# Reading a mixed greasy-and-charged site on a VRR-NUC domain, one mutant at a time

The difficulty with this site is that it asks for two kinds of chemistry at once. It has exposed tryptophan, isoleucine and methionine side chains, which want nonpolar partners. Threaded between them are lysines and arginines, plus a few acids, which punish a misplaced charge and reward a well-placed one. A binder has to cover the greasy part without burying a polar group that has no partner.

The target is a VRR-NUC domain-containing protein from Pseudomonadota, and the binder is a small helical protein. Everything below, structures and verdicts on binding alike, was computed from predicted models, and nothing was measured at the bench. "The reference" means the best design so far, and each mutant was compared with it.

Target sequence: MRESKIEAYLVQRVKALGGEVRKVKWIGRNSAPDRIVMLPDNTFWAELKATGEKPTAAQIREHKRMRDMGQRVEVIDSIERIEELLG

Starting binder sequence: MSEKKMSLEELEKLLKELEELAEEILEEISKVGSGEEKEEEREQFKSIIKAARRAIKRAEESGDVARAAIMIKSFLSVLRFTKMQLQELRS

Modelled complex:
Amino acid sequence: MRESKIEAYLVQRVKALGGEVRKVKWIGRNSAPDRIVMLPDNTFWAELKATGEKPTAAQIREHKRMRDMGQRVEVIDSIERIEELLG
Amino acid sequence: MSEKKMSLEELEKLLKELEELAEEILEEISKVGSGEEKEEEREQFKSIIKAARRAIKRAEESGDVARAAIMIKSFLSVLRFTKMQLQELRS
Repeated sequence: MRESKIEAYLVQRVKALGGEVRKVKWIGRNSAPDRIVMLPDNTFWAELKATGEKPTAAQIREHKRMRDMGQRVEVIDSIERIEELLG
Repeated sequence: MSEKKMSLEELEKLLKELEELAEEILEEISKVGSGEEKEEEREQFKSIIKAARRAIKRAEESGDVARAAIMIKSFLSVLRFTKMQLQELRS
């Protein structure tokens, strides 16, 4: 499944739960997650990937850095993953 | 199953903190980025603040103050992290 289809599903599901998904454009960071999922009790940074794609090595390092600083970062590469996170 | 008890007054204080933090971030962006980047971030912050205001309104109507507090505190965490990242660009 293409990333854009996964994003559309995520947006619909989050909106149905009363939340929002926003694109994030980082100043000075090239490998940070490109979405924020905003829900009352389930807010996290999201790295969207097409089915079968994995984060790059640079993205994995950035995700670790963010998690070490107390941020929740999730990789989303399928509809199933979305249902696990929102569930 | 413990819920944090919080008044509507405390929710408004959290919202004010969020608004102030957003303005602080926009000031940081002015130091390291373009006016276009600043305006893009301003639109994102408006969306976050609107979500926080809706959460407070729902808490006023439902009494579920704890859920609103969790959401606003999560937004504060996100924005504190954002500010720290911009400050690193200056060092």

In the starting model, binder helices 2 and 3 did most of the work. Binder Phe81 sat on target Trp26, Met66, Met69 and Gln71, while binder Glu40 paired with target Lys25 and binder Arg54 with target Glu20.

## The Lys23 to Ile27 stretch

The first mutant carried E41V, Q44S and A55L, all on helix 2. Glu41 had only brushed target Lys25, Gln44 had only brushed Lys23, and Ala55 had no lasting contact. Together, E41V, Q44S and A55L in the binder were expected to raise affinity for the target by a large margin, so all three were carried forward. Val41 now lay against Lys25 and Ile27, and the Ser44 side chain hydrogen-bonded to the backbone of Lys23 and Lys25. Leu55 still had no lasting contact. A likely reason is that valine offered Ile27 a nonpolar partner, though the edits were not separated.

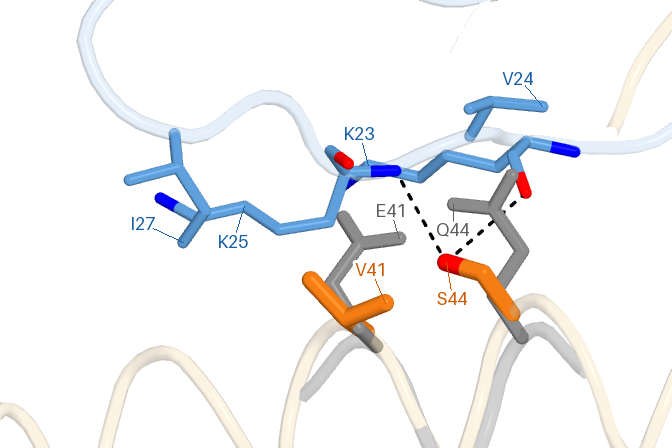
Q44S and E41V near target Lys23, Val24, Lys25 and Ile27, with the old side chains gray, the new ones orange, the target's residues blue, and the old binder laid onto the new pose. The close-ups each come from a single predicted structure, whose polar contacts are dashed; the text counts only contacts that most of the models share.

The next mutant combined E37D, E40A, Q85P and L89H. Glu37 had rested on target Ile27, Glu40 had paired with Lys25, Gln85 had lain on Trp26, and Leu89 had covered Ile27 and Gly28. In this variant, predicted recognition of the target was far poorer, and the reference stayed as it was. The model no longer placed the binder reliably, so there were no new contacts to interpret. Proline often disturbs a helix, which may have contributed, but any of the four edits could share the blame.

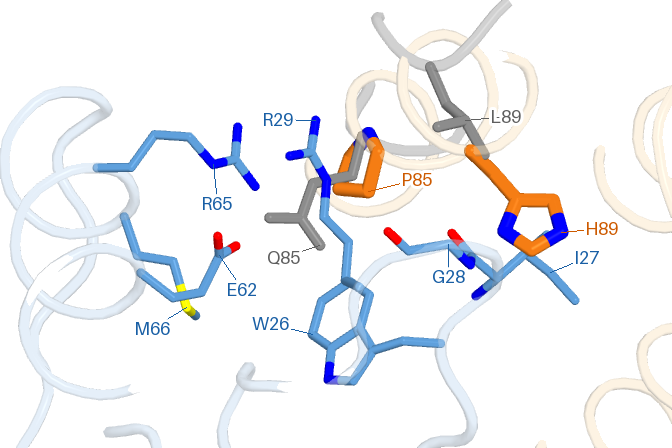
Q85P and L89H near target Trp26, Ile27, Gly28, Arg29, Glu62, Arg65 and Met66, with the variant laid onto the earlier design's pose.

Then came I29Q on helix 1 with R67Y on helix 3. Ile29 had touched target Ile27. Arg67 had lain against Gly18 and Pro40, with its side chain hydrogen-bonded to the backbone of Leu17 and Gly18. Introduced into the reference, the pair produced a predicted loss in binding to the target, and neither edit was kept. Gln29 still met Ile27, and Tyr67 kept Pro40 and the bond to Gly18 but lost the one to Leu17. Glutamine's polarity is a poor match for Ile27, which may be part of the cost.

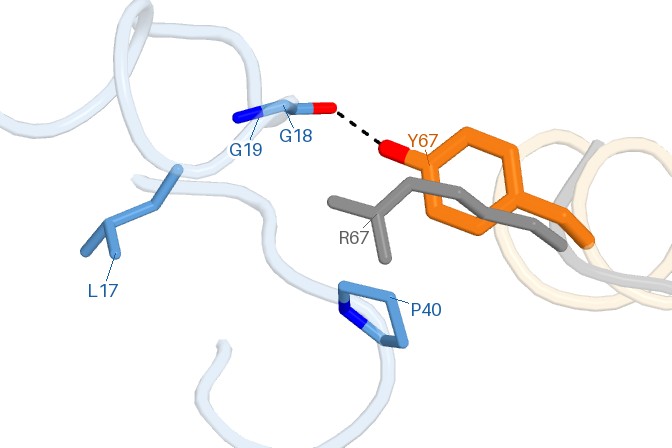
R67Y near target Leu17, Gly18, Gly19 and Pro40.

## The Trp26 and Trp45 surface

The following mutant paired K16R with T82M. Lys16 had no lasting contact with the target, and Thr82 had only grazed Val24 and Trp26. What K16R and T82M did to predicted binding was strengthen it, and both entered the reference. Arg16 remained away from the target, while Met82 spread over Val24, Trp26 and Trp45. The larger nonpolar side chain probably suited this greasy patch better than threonine did.

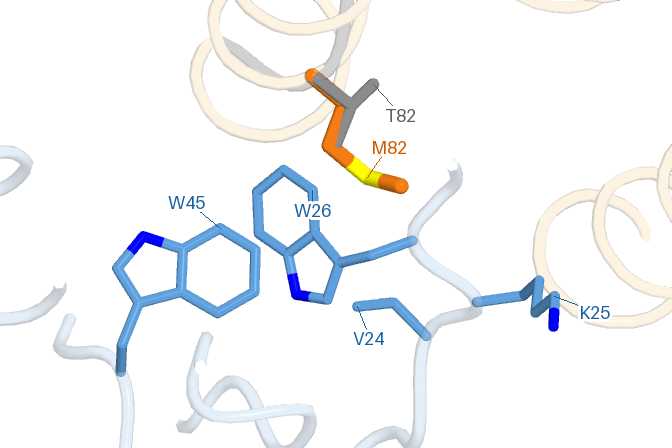
T82M near target Val24, Lys25, Trp26 and Trp45.

I48T, S74T, M82L and Q85N were tried together next. Ile48 had touched target Arg22, Ser74 had brushed Thr43, and Met82 had covered Val24, Trp26 and Trp45. Gln85 had rested on Trp26 and Met69 and hydrogen-bonded to Arg65. The four edits in the binder were expected to leave affinity for the target about where it was, so the reference did not change. Thr48 hydrogen-bonded to Arg22, and Thr74 met Met38 and Thr43. Leu82 let go of Trp45, and Asn85 let go of Met69 but kept Arg65. These gains and losses may simply have offset one another.

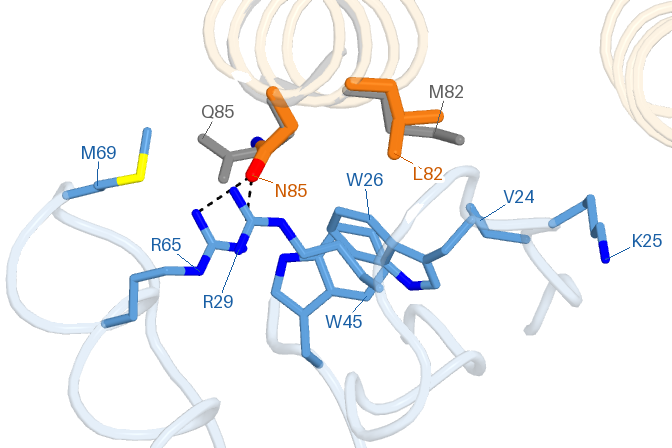
Q85N and M82L near target Val24, Lys25, Trp26, Arg29, Trp45, Arg65 and Met69.

## The Ile36 to Trp45 strands and the Pro40–Asp41 turn

Another four-edit mutant carried S47G, I70R, F75L and V78M. Ser47 had hydrogen-bonded to target Arg22, and Ile70 had sat on Pro40. Phe75 had touched Glu20 and Met38, and Val78 had touched Ile36, Met38 and Trp45. In this variant, predicted recognition of the target was better, and all four edits were carried forward. Arg70 formed a salt bridge with Asp41, Leu75 met Met38 and Thr43, and Met78 reached Ile36, Thr43, Phe44 and Trp45. Gly47 only skimmed Arg22. The new pairing of opposite charges at Asp41 is a plausible contributor, but nothing here isolates it.

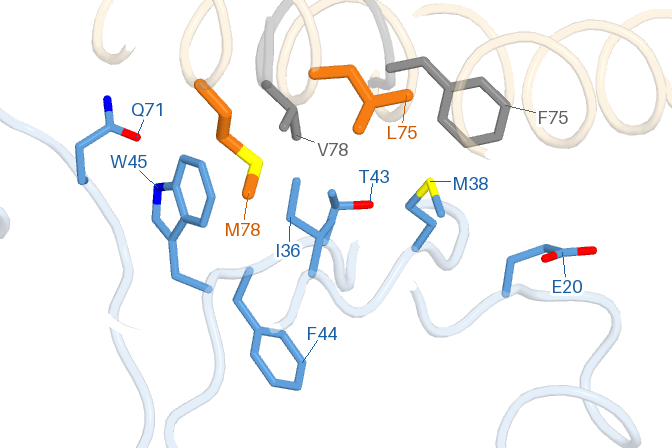
V78M and F75L near target Glu20, Ile36, Met38, Thr43, Phe44, Trp45 and Gln71.

V32E, V41I and R67Y followed. Val32, in a loop, had lightly touched target Ile27, Val41 had lain on Lys25, and Arg67 had lain on Pro40. Introduced into the reference, the three edits produced a predicted loss in binding to the target, and none was retained. Glu32 sat against Ile27, Ile41 covered both Lys25 and Ile27, and Tyr67 stayed on Pro40. Elsewhere, binder Glu37 lost Ile27 and binder Met71 lost Met38. A charged glutamate beside a nonpolar isoleucine is a likely mismatch.

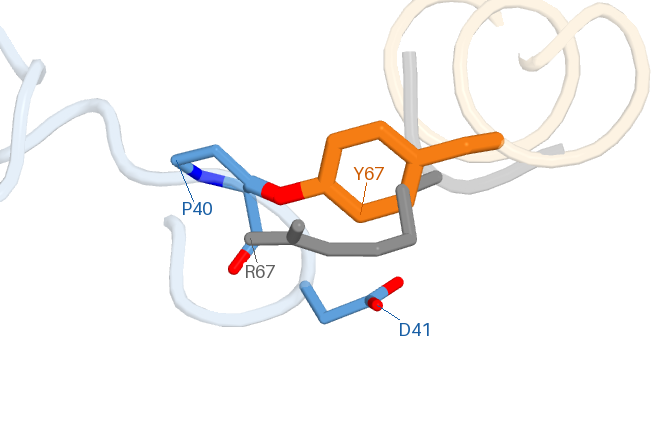
R67Y near target Pro40 and Asp41.

The next mutant joined G47Q, I48K and F81I. Gly47 had skimmed target Arg22, Ile48 had rested on Arg22 and Met38, and Phe81 had filled the space around Trp26, Met66, Met69 and Gln71. What the three edits did to predicted binding was weaken it severely, and the reference was left alone. The binder could not be placed with confidence, so its contacts are unknown. Lys48 would have brought a positive charge towards Arg22, and that repulsion is one possible cause.

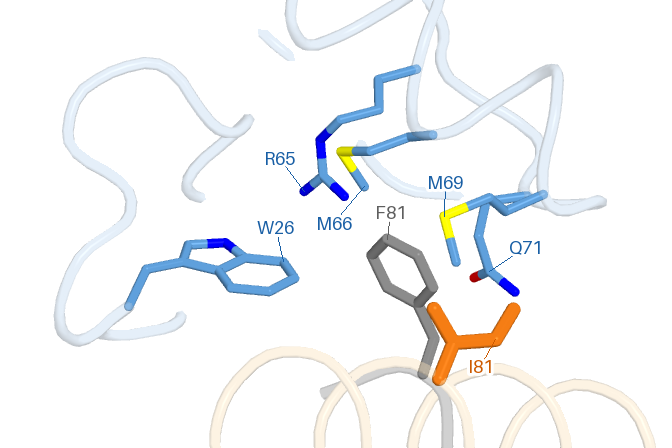
F81I near target Trp26, Arg65, Met66, Met69 and Gln71, with the variant laid onto the earlier design's pose.

M71D and L75M were then tested on helix 3. Met71 had covered target Met38, Leu39 and Pro40, and Leu75 had covered Met38 and Thr43. In the binder, the two edits were expected to leave affinity for the target roughly intact, and they were not adopted. Asp71 kept Pro40 and its side chain hydrogen-bonded to the backbone of Asp41, though it also sat near that residue's like charge. Met75 kept Met38 only. The new hydrogen bond may have compensated for the lost nonpolar contact and the repulsion.

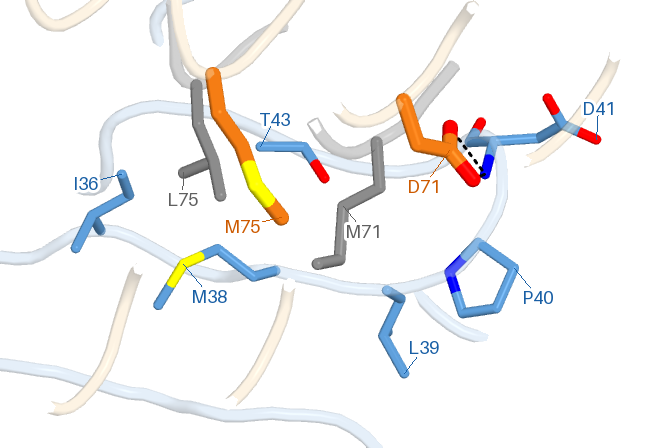
M71D and L75M near target Ile36, Met38, Leu39, Pro40, Asp41 and Thr43.

## The Ile27–Gly28 loop and its neighbors

V32N and L89F came next. Val32 had brushed target Ile27, and Leu89 had covered Ile27 and Gly28. In this variant, predicted recognition of the target was poorer, so the reference stood. Asn32 had no lasting contact, Phe89 touched the same two residues as leucine had, and binder Glu88 lost its salt bridge with Arg29. That lost charge pairing may have mattered, but the contacts do not show which edit was responsible.

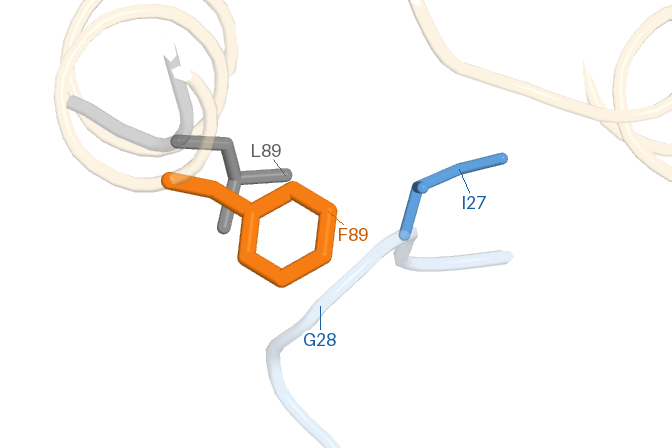
L89F near target Ile27 and Gly28.

In the S44Q and M82V mutant, the old Ser44 side chain had hydrogen-bonded to the backbone of target Lys23, and Met82 had covered Val24, Trp26 and Trp45. Introduced into the reference, the edits produced no clear net change in predicted binding to the target, and neither was taken up. Gln44 lay on Lys23 and hydrogen-bonded to the backbone of Lys25. Val82 kept both tryptophans but lost Val24. Valine is still nonpolar, which may be why the smaller side chain was tolerated.

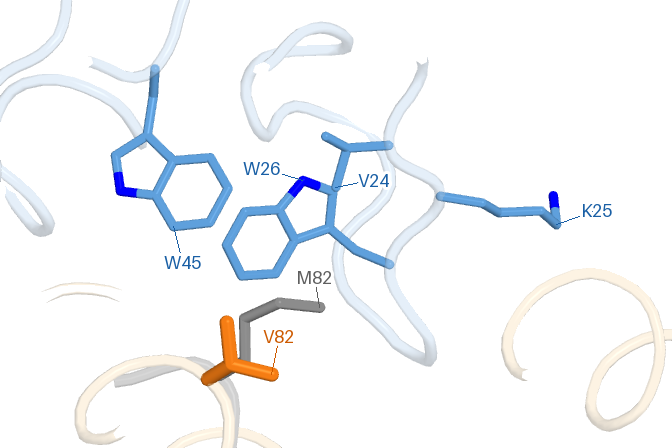
M82V near target Val24, Lys25, Trp26 and Trp45.

I48V and M78L both trimmed or reshaped nonpolar side chains. Ile48 had rested on target Arg22 and Met38, and Met78 on Ile36, Thr43, Phe44 and Trp45. What this pair did to predicted binding was weaken it, and the reference was unchanged. Val48 made only faint contacts, while Leu78 held Ile36, Met38 and Trp45 but lost Thr43 and Phe44. Binder Arg58 also lost its hydrogen bond to the backbone of Gly18. Leucine's narrower reach at position 78 may explain part of the loss.

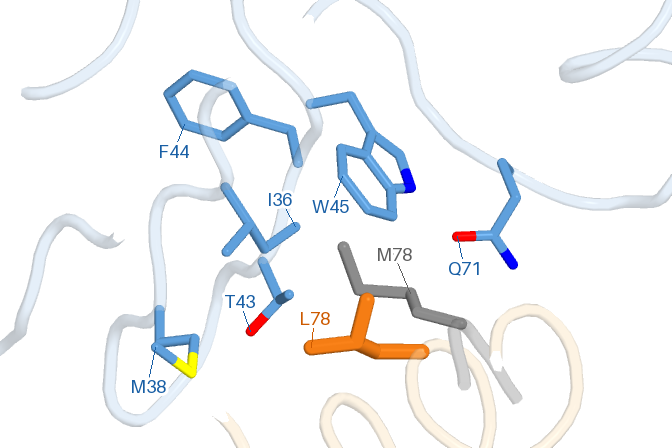
M78L near target Ile36, Met38, Thr43, Phe44, Trp45 and Gln71.

R67W and L89Q were paired next. Arg67 had lain on target Pro40, and Leu89 on Ile27 and Gly28. The two edits in the binder were expected to lower affinity for the target, and both were dropped. Trp67 still covered Pro40. The Gln89 side chain hydrogen-bonded to the backbone of Ile27 but gave up leucine's nonpolar contacts. That exchange probably suited this greasy spot poorly, although Trp67 could also have contributed.

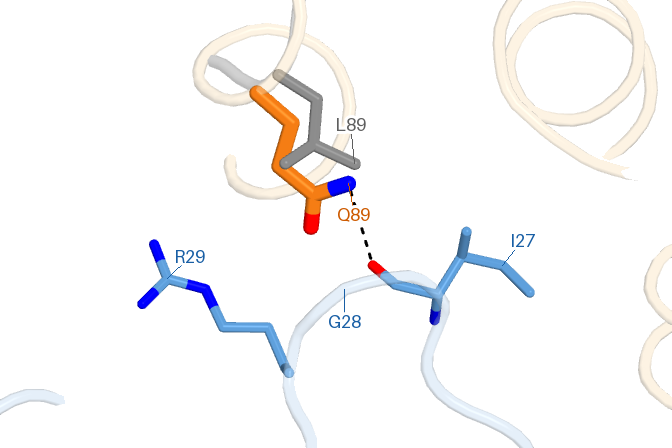
L89Q near target Ile27, Gly28 and Arg29.

## The Met66–Met69 helix and the Gly18–Glu20 edge

The next mutant held I29V, E40F and F81L. Ile29 had touched target Ile27, Glu40 had paired with Lys25, and Phe81 had covered Trp26, Met66, Met69 and Gln71. In this variant, predicted recognition of the target was about as good as before, so the reference remained. Val29 kept Ile27, and Leu81 kept every one of phenylalanine's partners. Phe40 gave up the salt bridge but lay across Lys23, Val24 and Lys25. Keeping nonpolar side chains at 29 and 81 probably helped to preserve the fit.

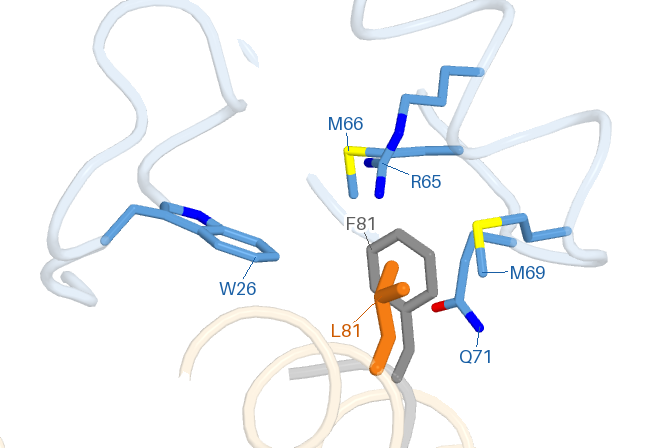
F81L near target Trp26, Arg65, Met66, Met69 and Gln71.

R58E and Q85P were tried together. The Arg58 side chain had hydrogen-bonded to the backbone of target Gly18, and Gln85 had lain on Trp26 and hydrogen-bonded to Arg29 and Arg65. Introduced into the reference, they produced a predicted loss in binding to the target, and neither was kept. Glu58 made no lasting contact. Pro85 touched Trp26, Gly28 and Arg29, but its side chain cannot hydrogen-bond. The loss of polar anchors at both positions is a reasonable explanation.

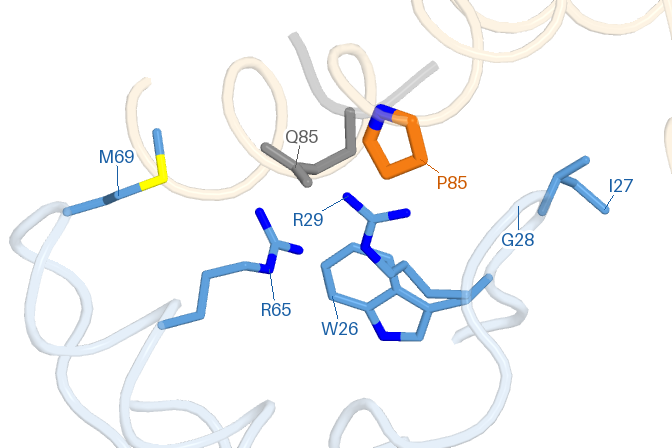
Q85P near target Trp26, Ile27, Gly28, Arg29, Arg65 and Met69.

R54L then came with A68V. Arg54 had formed a salt bridge with target Glu20, and Ala68 had no lasting contact. What R54L and A68V did to predicted binding was strengthen it, and both joined the reference. Leu54 still lay against Glu20, and Val68 stayed clear of the target. Binder Val41 gained Trp26 and Ile27, while binder Glu40 lost its salt bridge with Lys25. The contacts at the edited positions do not explain the gain. The added nonpolar contact around Val41 may have helped.

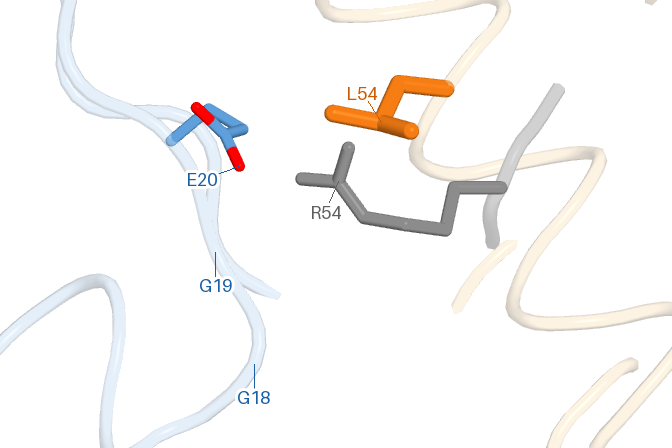
R54L near target Gly18, Gly19 and Glu20.

F81R and L89F formed another pair. Phe81 had covered target Trp26, Met66, Met69 and Gln71, and Leu89 had touched Ile27. In the binder, the two edits were expected to lower affinity for the target drastically, and the reference was retained. The Arg81 side chain hydrogen-bonded to the backbone of Met69 and still met Met69 and Gln71, but it lost Trp26 and Met66. Phe89 touched Ile27 and Gly28. A positive charge is a poor substitute for a nonpolar ring in this pocket, which is probably much of the problem.

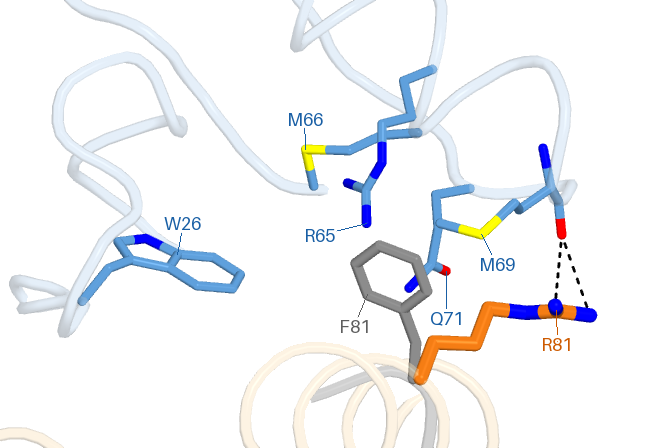
F81R near target Trp26, Arg65, Met66, Met69 and Gln71.

## The assembled interface

The overall best design was therefore the R54L and A68V mutant, built on the edits carried forward before it. Its predicted binding was far better than the starting design's, and its modelled interface was confident.

Final binder sequence: MSEKKMSLEELEKLLRELEELAEEILEEISKVGSGEEKEEVRESFKGIIKAARLLIKRAEESGDVARVARMIKSLLSMLRFMKMQLQELRS

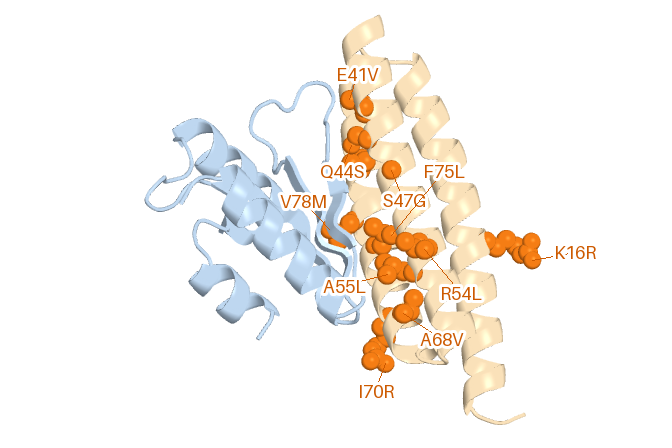
The whole final complex, with the target pale blue, the binder pale orange, and the side chains that differ from the start shown as orange spheres.

## What this target wants from a binder

The predictions favor a nonpolar core on helix 3. Position 81 needs a greasy side chain against target Trp26, Met66 and Met69: phenylalanine was used throughout, leucine was tolerated, and arginine came with a severe loss. Position 82 also favors nonpolar groups against Trp26 and Trp45, with methionine, leucine and valine all workable. At 78, methionine looks better than leucine for reaching Phe44 and Trp45, though other edits accompanied both changes. Leucine is the safest choice at 89, since histidine, glutamine and phenylalanine appeared only in weaker mutants.

Around that core, the predictions favor polar groups that have a definite partner. Arginine at 70 can pair with target Asp41, and arginine at 58 can pair with Glu20 in the final model. Serine at 44 can reach the backbone of Lys23 and Lys25, and glutamine also served there. At 85, glutamine or asparagine can hold Arg65, whereas proline appeared only in losing combinations. Arginine at 67 is worth keeping, because tyrosine and tryptophan accompanied losses even while still touching Pro40.

On helix 2, valine at 41 suits the Lys25–Ile27 stretch. A salt bridge is not automatically worth protecting: leucine replaced arginine at 54 in an improved mutant, and phenylalanine replaced glutamate at 40 without clear harm. The things to avoid are charge or polarity set against Ile27, and added positive charge near Arg22. Both cautions are tentative, because those edits were never tested alone.